# A nanobody against bacterial methionine–tRNA ligase

An arginine on a strand of the target, a bacterial methionine–tRNA ligase, offered a binder both a positive charge and a backbone open to hydrogen bonding.

Target sequence: METITYDDFAKLNIRIGTIVSVETIEGADKLLKLMVDVGEEAPRQILSGIRTFFEDPQELVGKQCPFLINLAPRTIRGLESNGMILAAGDNETFSLLHPAKPLPHGTEVH

Starting nanobody: QVQLQESGGGLVQAGGSLRLSCTTSGRTSRLRALSWFRQAPGEEREFVGAIQVRGGSTDYADSVKGRFTISRDNAKNTFYLQMNSLKTEDTAVYYCAAAHMWFFGEPEAYDYWGQGTQVTVSS

This is the structural model for those sequences.
Amino acid sequence: METITYDDFAKLNIRIGTIVSVETIEGADKLLKLMVDVGEEAPRQILSGIRTFFEDPQELVGKQCPFLINLAPRTIRGLESNGMILAAGDNETFSLLHPAKPLPHGTEVH
Amino acid sequence: QVQLQESGGGLVQAGGSLRLSCTTSGRTSRLRALSWFRQAPGEEREFVGAIQVRGGSTDYADSVKGRFTISRDNAKNTFYLQMNSLKTEDTAVYYCAAAHMWFFGEPEAYDYWGQGTQVTVSS
């Protein structure tokens, strides 16, 4: 198993974000467009491949999850993604992660 | 950090079968998705199918469901695309791809790519 140092971990900017809106993307049936409040001036747009785990993706609105917010941006179908939702498992064991109690938007995960 | 190499492309008659291979090397331990894409001349790169590295779940484009199967041989660091009942519209360059993140079915979500292998289906 490859190990890392605390300096390596410290490079990650992981924040508790609140999902403020969710949209599906035409022609990209595995993607969701999330607008996420991470304590910044405006919510961030983050694309995520988690569509198939939710019968109704609107159930995600209002939920808090950890987000990596200093991942290099990607553009998919002309839409920019500025971060990554952190989750656990795979197709059969998939789960989002939530704080045990509500936290302010943008609370640091360390 | 991760290298991918396709093999097994060629010319095949409609209704025939072909198996493509993709060998992975380098720092593969953090890969989460392995995928096949294809691109016909003048068209955008199209998702064919993917396999989750953990659990082995597969997903396929509607156009190939029931005809194509993805599998892995972990001992050989190789995954495969078995293509059956081939049609002329399957003619394309086939690429294997790998991602550190959960796959999206979108080429822009994949971190590593092979060079491509030509599959030509004649009538």

That arginine was R74, with each chain numbered sequentially and no antibody scheme applied. In the nanobody's CDR3 loop, E108 and A109 made backbone hydrogen bonds to it, and D111 formed a salt bridge with it. Each mutant was built on and compared with the working design, the best up to that point. All structures and outcomes here were computed, and none was checked by experiment.

## The CDR2 and CDR1 loops

S57I, in CDR2, was predicted to weaken binding. The serine had rested against target N91, whereas the mutant could not be placed on the target with confidence. A branched, nonpolar side chain may have suited this polar loop poorly, and serine stayed.

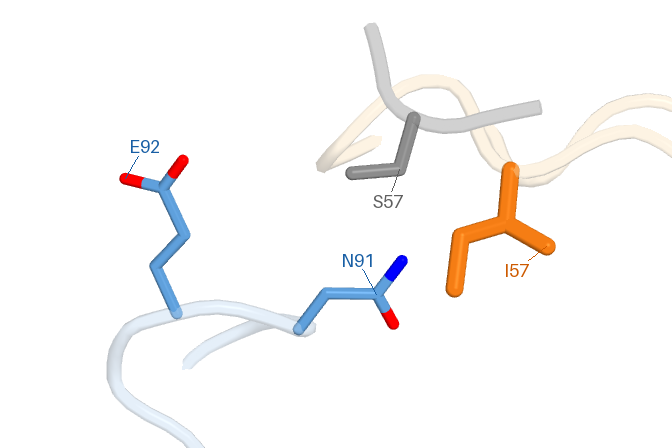
S57I beside target N91 and E92, with the old side chain gray, the new one orange and target residues blue. Each close-up shows one of several predicted models, with close polar atoms joined by dashes; the discussion ignores those that don't recur across predictions.

T28I, in CDR1, left predicted binding about the same. Neither side chain made lasting contact with the target, which probably explained the indifference. The replacement was not kept.

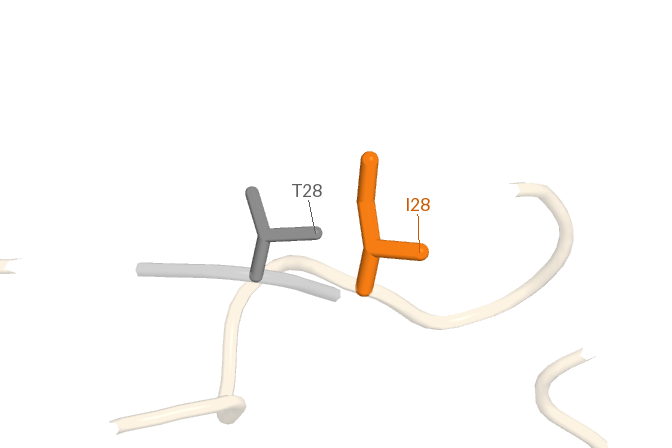
T28I, with no target residue near enough to draw.

Q52S, in CDR2, was predicted to strengthen binding and entered the working design. Glutamine had only grazed target N91, and serine lay just as lightly against D90. A smaller side chain may have let the loops settle together, but such faint contacts did not establish a cause.

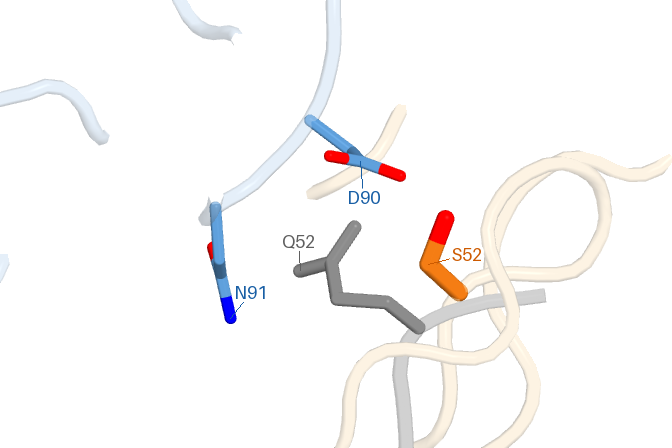
Q52S near target D90 and N91.

## CDR3 and neighbouring CDR2 positions

With W102L, in CDR3, predicted binding hardly moved. Tryptophan had packed against target D90, while leucine merely brushed G89, and binder F103 gained contact with target G49. Loss and gain may have cancelled, and the working design stayed as it was.

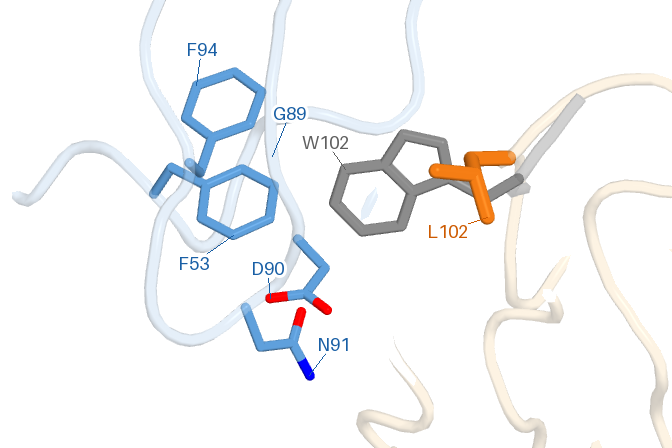
W102L among target F53, G89, D90, N91 and F94.

Together, T58G in CDR2 and E108D in CDR3 were predicted to weaken binding, and both were dropped. Position 58 still skimmed target N91, and aspartate preserved the packing on target I76 and the hydrogen bond to the R77 backbone. Binder S57 lost its contact with target N91, although F103 gained one with G49. A more flexible CDR2 was one possible cause, but the replacements were not tested separately.

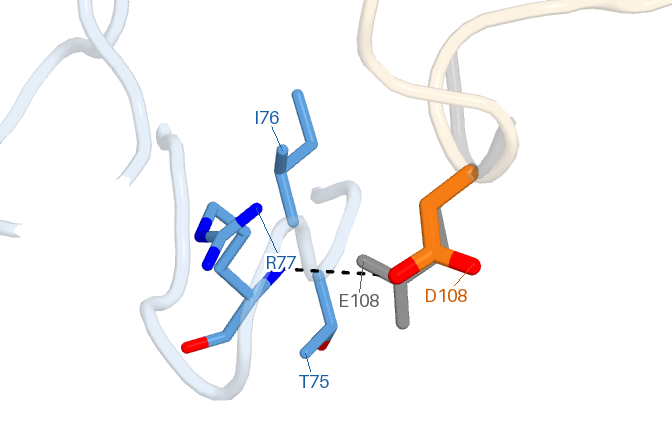
E108D beside target T75, I76 and R77.

M101V, in CDR3, was predicted to strengthen binding and was carried forward. Methionine had touched target L71 and M84. Valine reached only M84, while binder F103 came to rest on target G49. That F103 contact had also appeared in mutants that brought no gain, so the benefit may have come from the compact, branched valine steadying the loop.

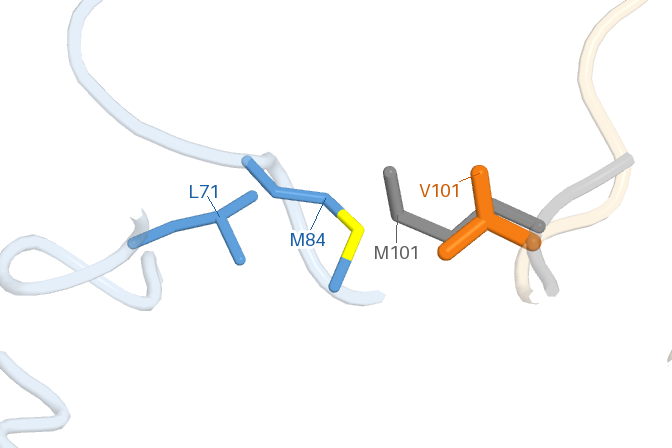
M101V with target L71 and M84.

## Around the target's K30 loop and R74 strand

Pairing G55N in CDR2 with G105N in CDR3 weakened predicted binding. The glycines had scarcely met the target, whereas N55 hydrogen-bonded to target D90 and N105 to target D29. Binder F104 gained packing on target L31, S48 and G49, but binder F47, S57 and F103 lost theirs on K30, D90 and L31, respectively. The new hydrogen bonds apparently did not repay this rearrangement, and both glycines remained.

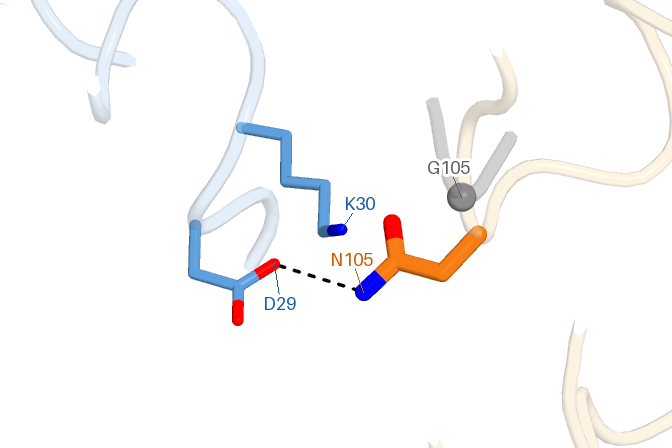
G105N next to target D29 and K30.

E106F, in CDR3, was predicted to weaken binding greatly and was discarded. Glutamate had lain against target L31, I76 and R77 and formed a salt bridge with R77. Phenylalanine kept that packing and added A28, but could not pair with the charge. Binder F104 took over target L31 from F103, which also left S48, and framework F47 parted from target K30. Both the missing polar interaction and the disturbed neighbours probably contributed.

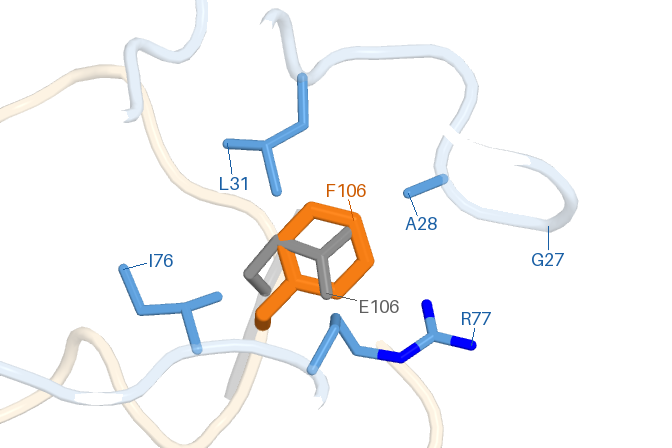
E106F among target G27, A28, L31, I76 and R77.

Y110Q, further along CDR3, made no appreciable difference to predicted binding. Either residue only brushed target R74, so the aromatic ring seemed to add little at the interface. Tyrosine was retained.

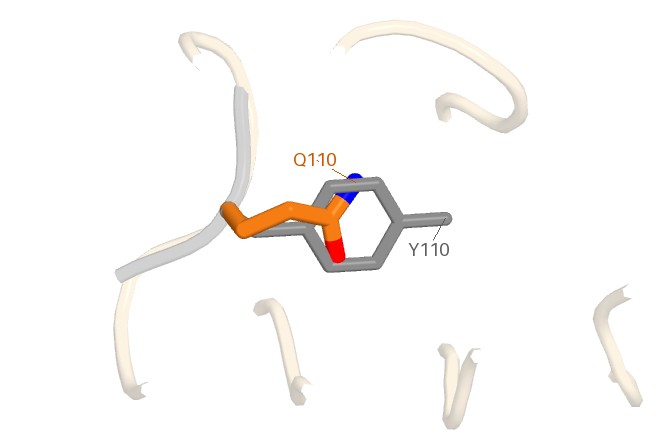
Y110Q, with no target residue within drawing distance.

For D59E, in CDR2, the prediction was weaker binding. Glutamate preserved the salt bridge with target K30, packed against that lysine and added a hydrogen bond to target N91, but binder F47 lost its own contact with K30. The longer side chain may have displaced a more useful interaction than those it added. Aspartate stayed.

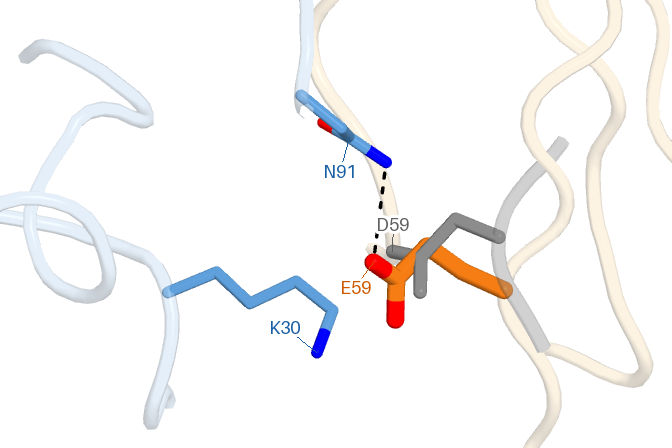
D59E with target K30 and N91.

The CDR3 replacements G105R and D111G were together predicted to weaken binding severely, and neither was adopted. G105 had sat lightly against target K30, and D111 had paired with target R74. The mutant gave no reliable arrangement of the complex. Placing a positive charge near a lysine and removing an arginine's acidic partner were both plausible causes.

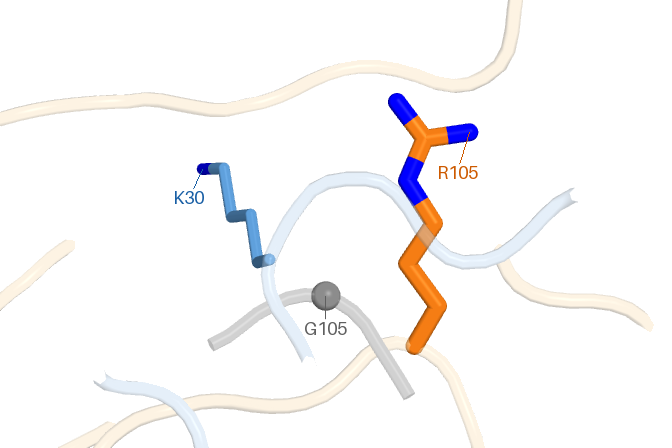
G105R near target K30.

H100R, also in CDR3, was predicted to weaken binding. Histidine had made no consistent target contact, whereas arginine brought its positive charge close to target R74, and binder F103 slipped off target S48. Repulsion between the arginines was a likely cost, and histidine remained.

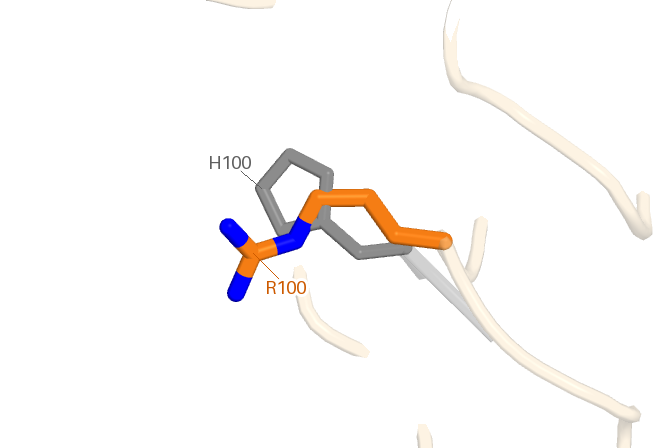
H100R, shown without target residues because none lay close enough to draw.

Combining W102L and A109M in CDR3 was predicted to strengthen binding, and both joined the working design. In this background tryptophan had only grazed target N91, and leucine packed against D90. Methionine kept the backbone hydrogen bond to target R74 and laid its longer side chain against R74 and I76. Meanwhile, binder F103 lost contact with target I76, and E108 lost its hydrogen bond to the R77 backbone. The earlier neutral result for W102L pointed toward methionine as the source of the gain, but the background had changed, so the credit remained uncertain.

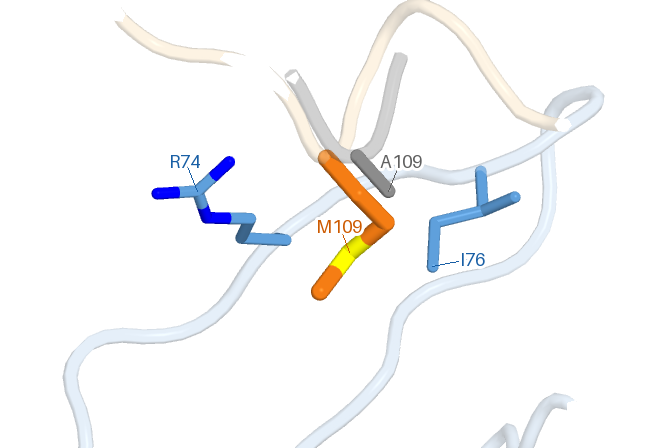
A109M beside target R74 and I76.

## Charged and polar contacts across the CDRs

R30N in CDR1 with E106Y in CDR3 left predicted binding essentially unchanged, and the pair was set aside. The replaced residues' salt bridges, to target E2 and R77 respectively, disappeared, and binder L102 left target D90. However, tyrosine kept the glutamate's packing, extended it to target A28 and K30, and hydrogen-bonded to the backbone of D29 and K30. Binder E108 also picked up a salt bridge with R77 and a hydrogen bond to its backbone. These polar compensations may explain why this mutant was tolerated when E106F was not.

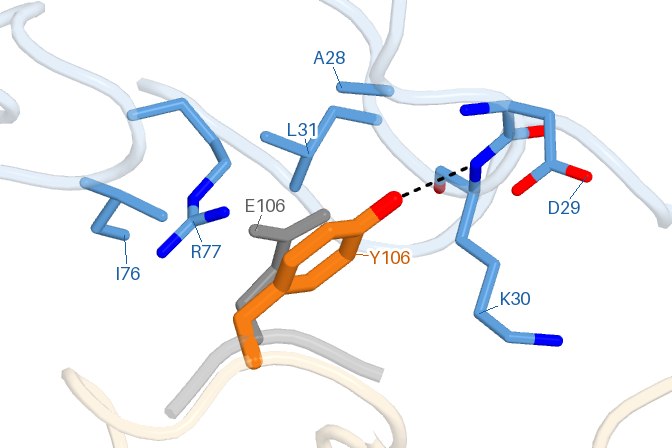
E106Y among target A28, D29, K30, L31, I76 and R77.

A large loss of binding was predicted for S52M in CDR2 combined with D111S in CDR3, and both were rejected. S52 had just reached target D90, and D111 had formed the salt bridge with target R74. The mutant could not be positioned reliably. Crowding at position 52 was possible, although losing D111 was the feature shared with the similarly poor G105R and D111G mutant.

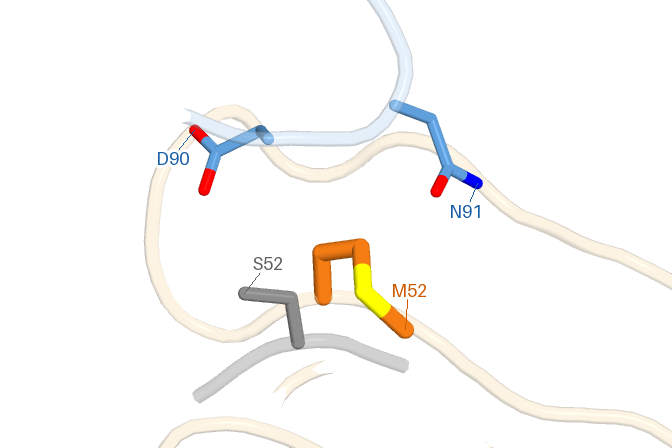
S52M near target D90 and N91.

F104Y and E108N, both in CDR3, were predicted to weaken binding sharply and were not kept. Either aromatic residue only skimmed target K30 and N91. Asparagine hydrogen-bonded to the backbone of target T75, giving up the glutamate's backbone hydrogen bond to R74 and its packing on I76. Binder S57 also lost contact with target D90. The altered hold on the strand seemed the likelier cause, though neither replacement was tested alone.

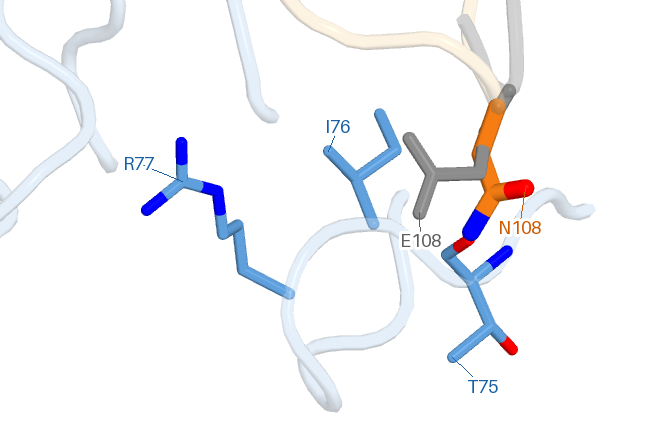
E108N beside target T75, I76 and R77.

## The interface as a whole

The best design of the series carried Q52S, M101V, W102L and A109M. It was predicted to bind far more strongly than the start, with moderate confidence in its modelled interface.

Final nanobody: QVQLQESGGGLVQAGGSLRLSCTTSGRTSRLRALSWFRQAPGEEREFVGAISVRGGSTDYADSVKGRFTISRDNAKNTFYLQMNSLKTEDTAVYYCAAAHVLFFGEPEMYDYWGQGTQVTVSS

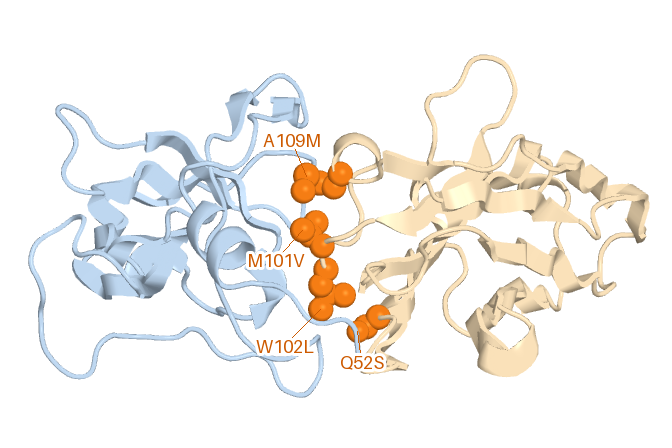
The final complex, with the target pale blue, the binder pale orange and side chains that differ from the start as orange spheres.

The predictions favored acidic binder residues facing the target's positive charges: D59 at K30, E106 at R77 and D111 at R74. Binder R30 supplied the reverse pairing with target E2. Along the target strand, they favored E108 and M109, which combined backbone hydrogen bonds to R74 with packing on I76.

Nonpolar CDR3 side chains provided further packing in the preferred design, with V101 on target M84, L102 on D90, and F103 on L31, S48 and G49. Framework F47 lay against target K30, and small serines were favored at binder positions 52 and 57, beside the target's D90 and N91.

The predictions disfavored a positive charge near target R74, a longer acid at binder position 59 and a purely nonpolar ring at 106. Paired replacements that removed binder G105, E108 or D111 also fared poorly, and extra contacts often brought no predicted benefit when they displaced the packing of F47 or F103.